The site to be covered on the Asp23/Gls24 family envelope stress response protein from Eubacteriales is a mostly helical surface where greasy side chains lie beside charges and amides. A binder has to bury the former without stripping water from the latter and leaving them unpaired. All the structures and binding effects here are computed, not measured.

Target: MDVQNTIGGSLQISTDVLAKIARLAALEVGGVAEVTTGNGQNVRRLLSRTGLQKPVSVSLEDGVAAVTVHLTASYGQKIMPLCEKVQENVKQTIQNMTGITVSRVDVLVVGLAQPEAQD

Starting nanobody: QVQLVESGGGLVQAGGSLRLSCAASGFTSSNYATHWYRQAPGKEREWVAAILNFADWTHYADSVKGRFTISRDNAKNTVYLQMNSLKPEDTAVYYCNVALRIVTSGESDYWGQGTQVTVSS

Predicted structure:
């Protein structure tokens, strides 16, 4: 009985599963349009050929995760409050679902989504 | 609204097996984690196992690893805990807990009423 009220035991989890949790958590925040590395098809194709740039990256050292999320925001969003909500939701979701401590969530807003039509 | 119903508890002799179920209803979100916790008389609540309904991941407390298996049936929104090789120290009330993502300051988790497991020596 090492730790009460916490998820314990020897933890084995891939950074891909953590990245999936983070992506889903970011998308749940109102004002997030896409979790994506960026603009235009040509940029994504180039980055895929030259390196592994993913819209969510996770490093896991000594059981502590650091997360980076790239996203586009919906038009008209206040960016700082949006990023704060994403940071908090990603951190809390990973900790609540897996018990893994998250030291940092970096949110990079790489663009704005245009409104589909004028409402 | 949201309901979690545990079942499958009971009295069993040491070395026996039980399968607990946690049926969930009333959720609007399709992505969550389910945990099992247990609490023996006079002790603090202890985490037992976890599963995600949207990714291939399970995790167990060291005290139950190799004896307990958590699984899910997403079509029925039900999570199972197969408990084998039961010991008297596994005697407890077992609770299921569903952890949701926090979207707009709504509730982040839900708890069932619990089901009693008693393992006699």
């Amino acid at each position: 009985m090492d730790v009460q009220n916490t998820i314990g035991g020897s933890l084995q989890i891939s950074t891909d599963v953590l990245a999936k949790i983070a992506r889903l958590a970011a998308l749940e925040v109102g004002g997030v349009a896409e979790v994506t590395t960026g603009n235009g098809q040509n940029v994504r194709r180039l980055l895929s050929r030259t390196g592994l740039q993913k819209p969510v990256s996770v490093s896991l050292e000594d059981g502590v995760a650091a997360v980076t999320v790239h996203l586009t925001a919906s038009y008209g969003q206040k960016i700082m409050p949006l990023c704060e909500k994403v940071q908090e939701n990603v951190k809390q979701t990973i900790q609540n679902m897996t018990g893994i401590t998250v030291s940092r969530v970096d949110v990079l807003v790489v663009g704005l989504a245009q409104p589909e039509a004028q409402d | 609204q949201v309901q979690l119903v545990e079942s499958g508890g009971g009295l069993v002799q040491a070395g026996g097996s039980l399968r607990l179920s946690c049926a969930a209803s009333g959720f609007t979100s399709s992505n969550y984690a389910t945990h099992w916790y247990r609490q023996a008389p006079g002790k603090e609540r202890e985490w037992v196992a976890a599963i995600l309904n949207f990714a291939d991941w399970t995790h167990y407390a060291d005290s139950v690893k190799g004896r307990f298996t958590i699984s899910r049936d997403n079509a029925k929104n039900t999570v199972y805990l197969q408990m084998n090789s039961l010991k008297p120290e596994d005697t407890a009330v077992y609770y299921c807990n569903v952890a949701l993502r926090i979207v707009t300051s709504g509730e982040s988790d839900y708890w069932g009423q619990g089901t009693q497991v008693t393992v006699s020596s």

Numbering is sequential along each chain, with no antibody scheme.

The first design changes Leu52 to Asp in CDR2, where leucine rests against the target's Ile21 and Met97. Relative to the start, this sharply lowers predicted affinity. No reliable pose emerges, probably because burying a carboxylate against nonpolar side chains is costly.

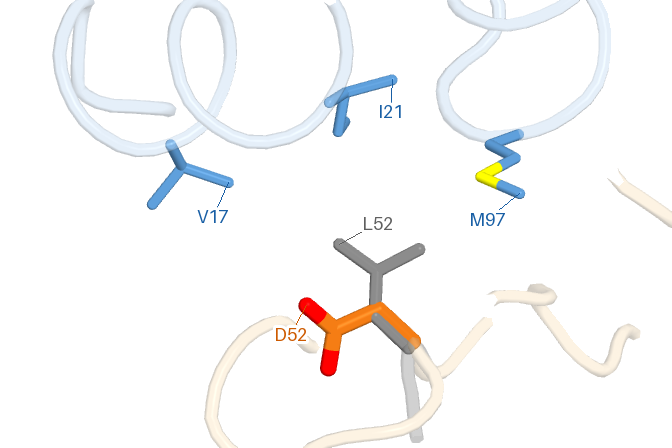
Leu52 to Asp is overlaid on the earlier pose near target Ile21 and Met97, with the old side chain gray, the new orange and target residues blue. Dashes in these pictures mark polar contacts in a single prediction; the description keeps to bonds found in a majority of the models.

Next come Phe54 to Tyr and His59 to Tyr in CDR2, with Arg101 to Lys and Ile102 to Asp in CDR3. On the target, Phe54 covers Ile21, Leu24 and Met97, His59 meets Leu11, Arg101 forms a salt bridge with Glu28, and Ile102 contacts Asn89 and Gln92. The set makes for a much worse predicted binder. Its placement is uncertain, and no single mutation can be blamed.

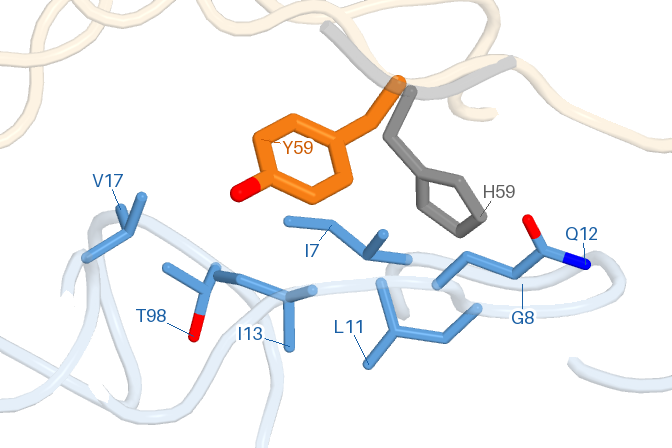
His59 to Tyr is overlaid on the earlier pose near target Leu11.

Trp57 to Phe alters a CDR2 residue lying against the target's Ile13 and Thr98. Its modelled binding underperforms the starting design. There is no dependable pose, though a smaller ring plausibly covers less surface.

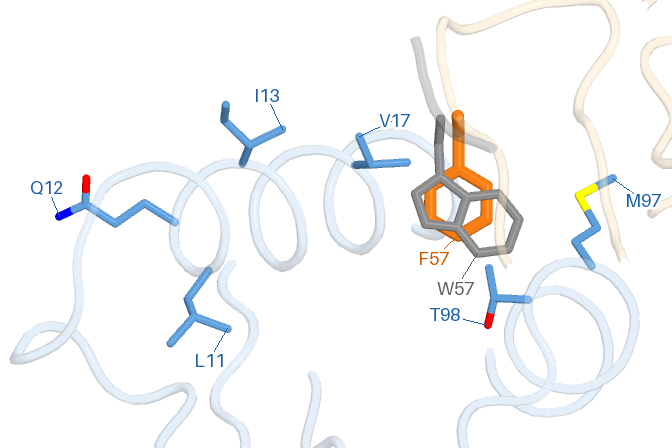
Trp57 to Phe is shown with target Ile13 and Thr98.

Another design combines Tyr32 to Ile and Ala33 to Ser in CDR1 with Asp56 to Glu in CDR2 and Arg101 to Ser. Tyr32 grazes target Met97, Ala33 sits against it, Asp56 brushes target Val17, and Arg101 reaches target Leu24, Glu28 and Thr93. The prediction: strongly affinity-reducing. The complex is unresolved, so lost packing and a lost salt bridge are only candidate causes.

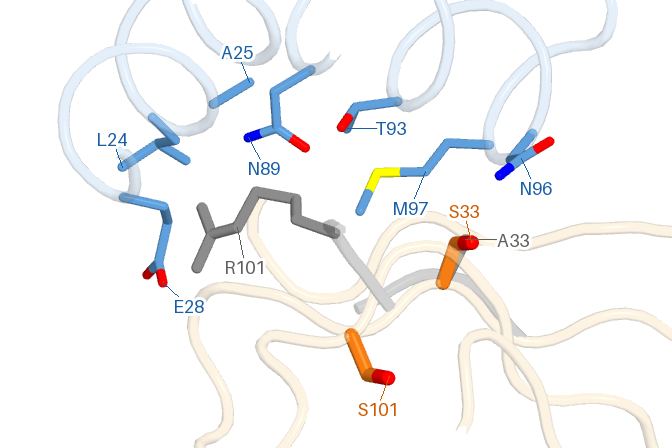
Arg101 to Ser and Ala33 to Ser are overlaid on the earlier pose near target Glu28 and Met97.

Now take Asn31 to Tyr, Tyr32 to Leu and Leu52 to Val. The two CDR1 residues only skim target Met97, while Leu52 presses on it and on target Ile21. This variant is expected to bind far less tightly than the start. It has no convincing pose; valine may be too short, but its effect isn't isolated.

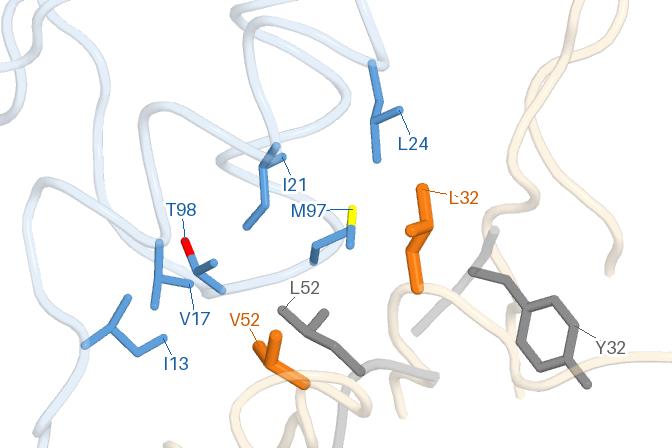
Leu52 to Val and Tyr32 to Leu appear with target Ile21 and Met97.

Trp57 to Ile puts a branched chain where the indole meets target Ile13 and Thr98. With the start still the baseline, computed affinity falls steeply. No pose is trustworthy, but the larger loss than with phenylalanine suggests that a broad aromatic face matters.

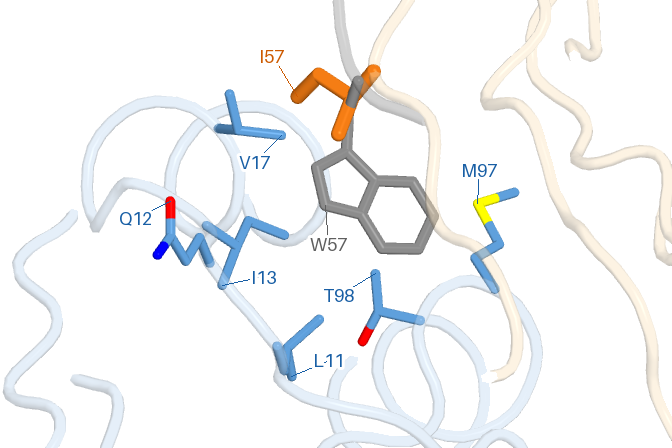
Trp57 to Ile is overlaid on the earlier pose near target Ile13 and Thr98.

Ala99 to Pro changes a CDR3 residue touching target Asn96. It makes for a better predicted binder and is carried forward. Proline keeps that contact, while the binder loses Phe54's backbone hydrogen bond to target Lys20 and some packing by Ile102 and Val103. The contacts don't explain the gain; loop stiffening might.

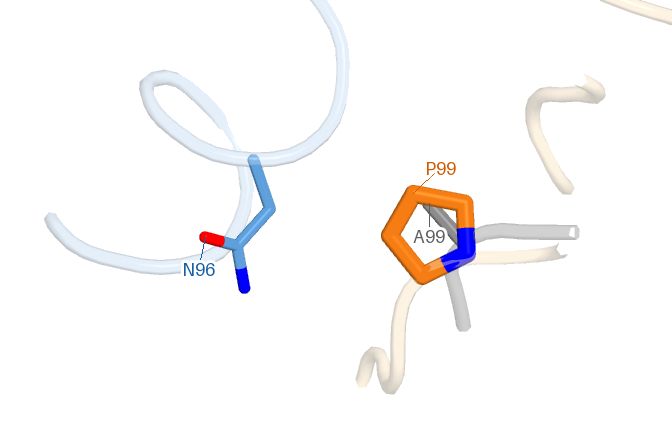
Ala99 to Pro appears beside target Asn96.

On this Pro99 background comes Trp57 to Phe, with the indole now touching target Leu11, Ile13 and Thr98. Predicted binding falls far short of the best design so far. No clear pose forms, and reduced coverage is again a likely cause.

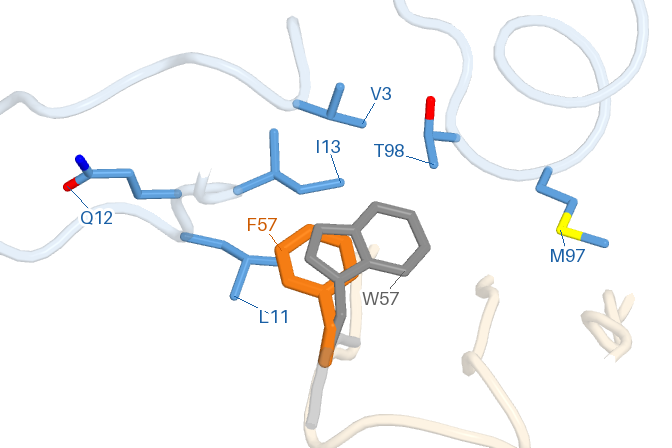
Trp57 to Phe is overlaid on the earlier pose near target Leu11, Ile13 and Thr98.

Tyr32 to Lys, Ala33 to Val, His59 to Trp and Arg101 to Ile arrive together. The first two sit by target Met97, His59 meets target Leu11, and Arg101 bonds to the target's Glu28 and Leu24 backbone. The computed verdict: heavily affinity-reducing. Without a credible pose, crowding and lost polar contacts can't be told apart.

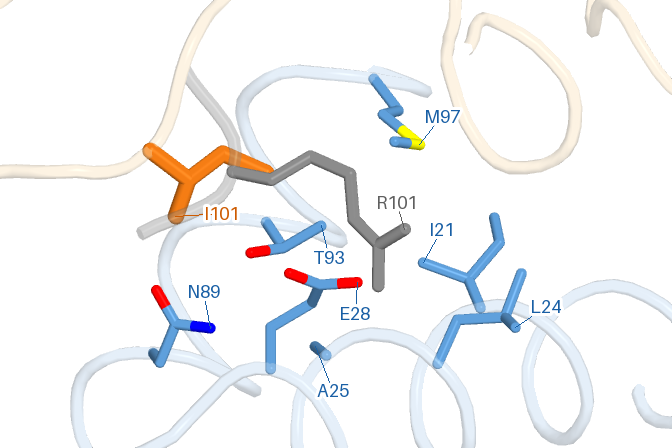
Arg101 to Ile is overlaid on the earlier pose near target Leu24 and Glu28.

Within CDR3, consider Arg101 to Pro, Ile102 to Val and Gly106 to Arg. Arg101 and Ile102 both contact target Glu28, while Gly106 has no steady partner. This variant is predicted to bind much less tightly than the best design so far. Pro101 and Val102 only graze the target, Arg106 finds no partner, and binder Ala55 loses target Val17. The loop may seat poorly with prolines at both 99 and 101.

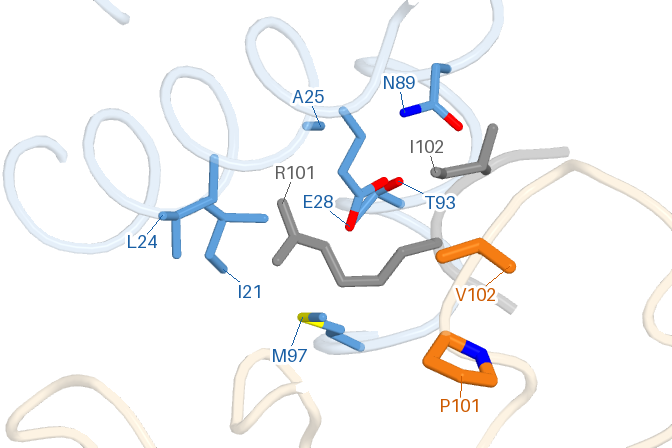
Arg101 to Pro and Ile102 to Val appear with target Glu28, Asn89 and Met97.

Asp109 to Asn removes a CDR3 charge that makes no lasting target contact. Predicted affinity stays about level with the best design so far, and the mutation isn't kept. Asparagine also lacks a partner, which probably explains this.

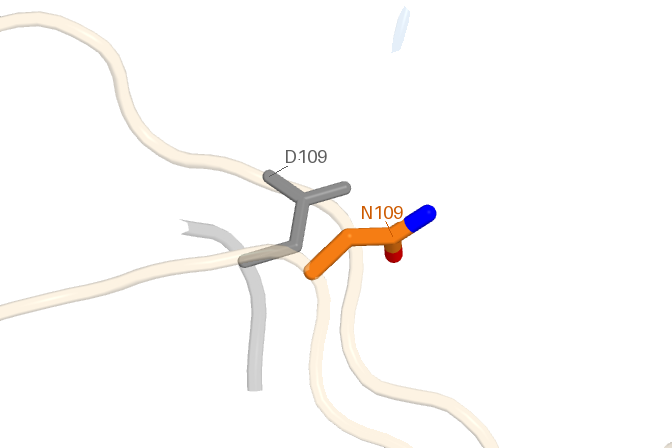
Asp109 to Asn is shown with no target residue close enough to draw.

Ala33 to Asp replaces a methyl group lying against target Met97. It makes for a far worse binder in the prediction. No settled pose results, plausibly because this snug nonpolar spot accepts neither charge nor bulk.

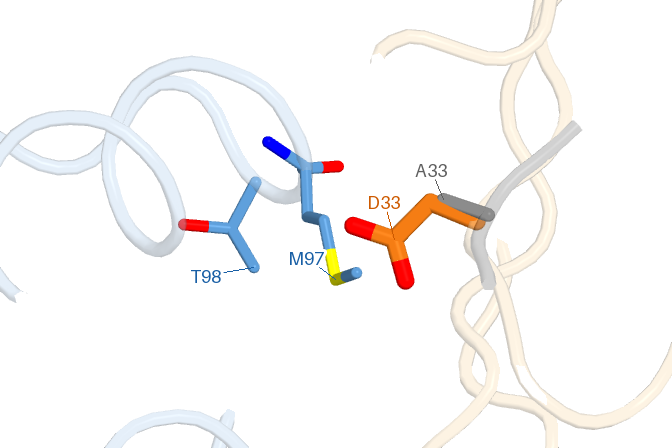
Ala33 to Asp is overlaid on the earlier pose near target Met97 and Thr98.

The next design joins Ser30 to Asn in CDR1 with Ile102 to Val, Gly106 to Arg and Asp109 to Asn. Only Ile102 has a steady target contact, at Glu28. Modelled binding outperforms the best design so far, and all four are kept. Val102 now meets target Gln92, binder Val103 regains target Glu28, and Asn109 brushes target Met1, while Asn30 and Arg106 stay unengaged. CDR3 may sit better, though no one mutation earns the credit.

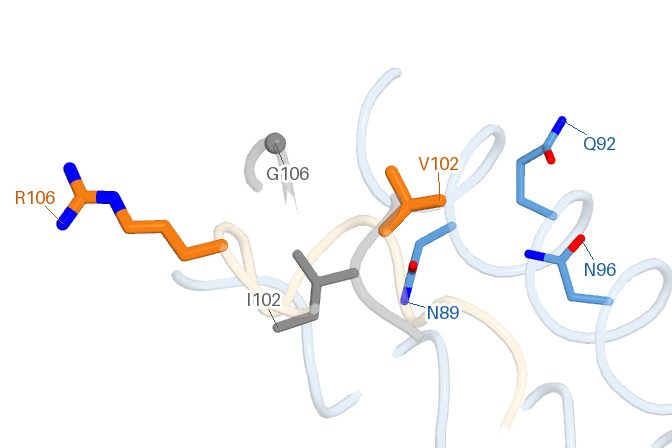
Ile102 to Val and Gly106 to Arg appear with target Asn89 and Gln92, the old binder overlaid on the new pose.

From there come His35 to Ile in CDR1, Pro99 to Ser and Asn109 to Trp. On the target, His35 touches Ile7 and hydrogen-bonds to the Met97 backbone, Pro99 meets Asn96, and Asn109 skims Met1. The prediction: strongly affinity-reducing. The pose is undetermined; isoleucine's inability to make histidine's hydrogen bond may contribute.

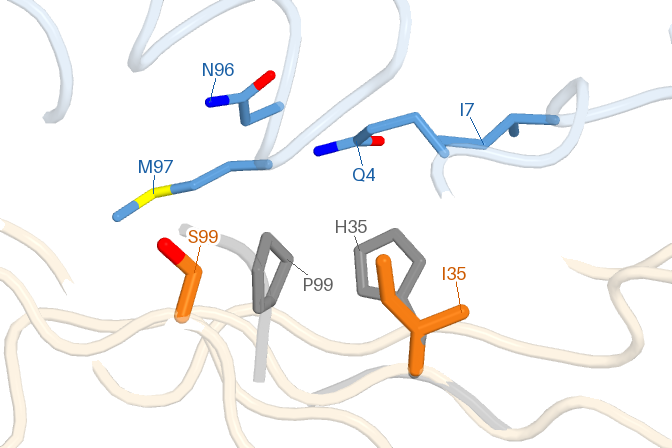
His35 to Ile and Pro99 to Ser are overlaid on the earlier pose near target Ile7, Asn96 and Met97.

Another combination is Pro99 to Ala, Arg101 to Pro and Asn109 to Tyr. The old residues contact target Asn96, target Glu28 and Met97, and (faintly) target Met1, respectively. This variant is expected to bind more tightly than the best design so far, and replaces it. Ala99 touches target Asn96 and Met97, Pro101 nestles against target Leu24, Glu28 and Met97, and Tyr109 packs against and hydrogen-bonds to target Asn96. Binder His35 gains a hydrogen bond to Asn96 as binder Leu100 loses one, and Arg106 now pairs with target Glu28. Plausibly, a single proline lets the loop settle while Arg106 takes over the salt bridge.

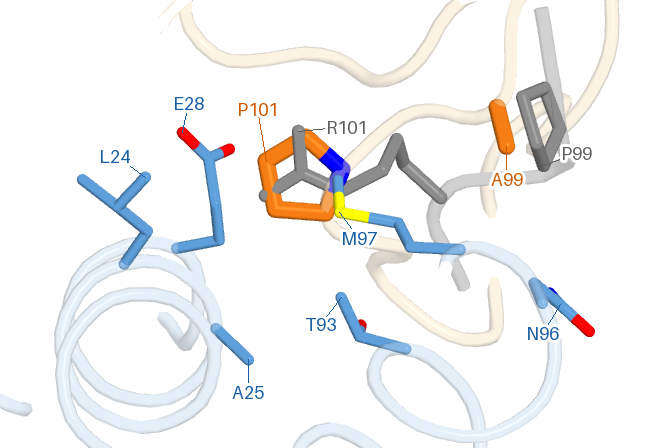
Arg101 to Pro and Pro99 to Ala appear with target Leu24, Glu28 and Asn96, the old binder overlaid on the new pose.

Trp57 to Tyr swaps an indole that now hydrogen-bonds to the target's Gln12 backbone and covers its Ile13 and Thr98. Against the best design so far, this lowers predicted affinity. Tyrosine touches target Ile13 and Val17 but misses Gln12 and Thr98, and binder Arg106 loses its salt bridge. Indole's size and NH probably both help.

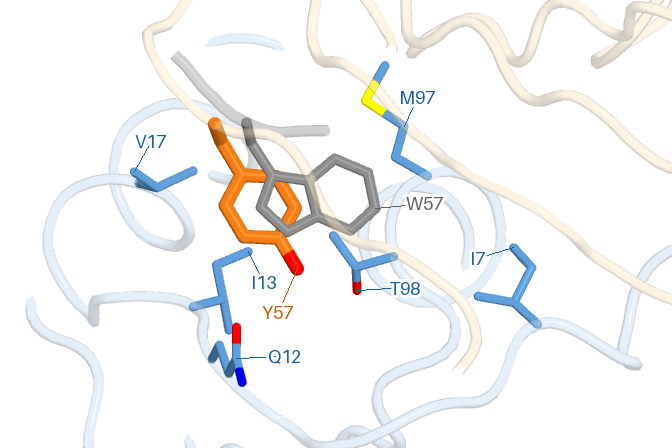
Trp57 to Tyr appears with target Gln12, Ile13, Val17 and Thr98.

Pro101 to Arg replaces the ring lying on target Leu24, Glu28 and Met97. It makes for a much worse predicted binder. Arginine contacts target Leu24 and Thr93 and pairs with target Glu28, but misses Met97. In this version of the loop, proline's shape and packing seem worth more than that charge pair.

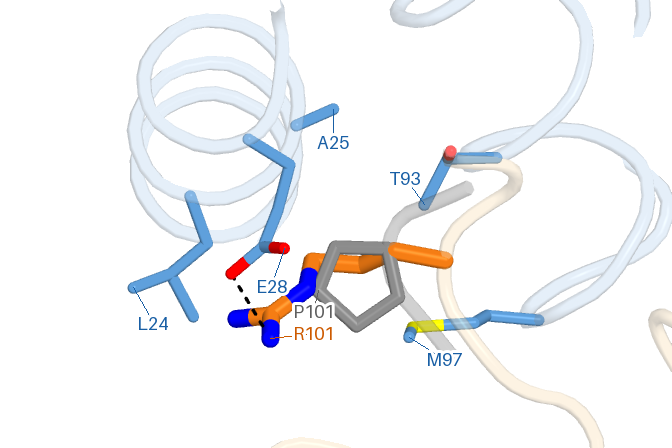
Pro101 to Arg appears with target Leu24, Glu28, Thr93 and Met97.

The best design overall carries Ser30 to Asn, Arg101 to Pro, Ile102 to Val, Gly106 to Arg and Asp109 to Tyr. It is predicted to bind far better than the start, with a confidently modelled interface.

Its sequence: QVQLVESGGGLVQAGGSLRLSCAASGFTSNNYATHWYRQAPGKEREWVAAILNFADWTHYADSVKGRFTISRDNAKNTVYLQMNSLKPEDTAVYYCNVALPVVTSRESYYWGQGTQVTVSS

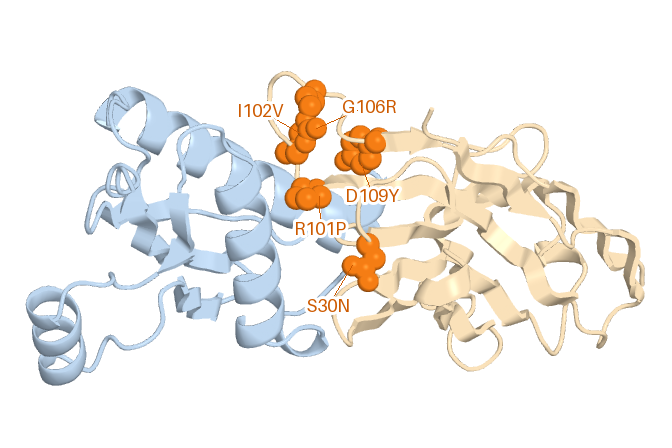
The final complex shows the target pale blue, the binder pale orange and the mutated side chains as orange spheres.

The predictions favor a nonpolar cover over the target's Ile21, Leu24 and Met97, built from the binder's small Ala33, aliphatic Leu52, aromatic Phe54 and compact Pro101. They prefer Trp57 over target Ile13 and Thr98 to every replacement tried. Around that core, the favored design has polar partners, none tested alone: His35 and Tyr109 for target Asn96, the backbone of Val102 and Val103 for target Asn89, and Arg106 for target Glu28. In the binder, the predictions argue against carboxylates at 33 or 52, smaller side chains at 57 and, more tentatively, prolines at both 99 and 101.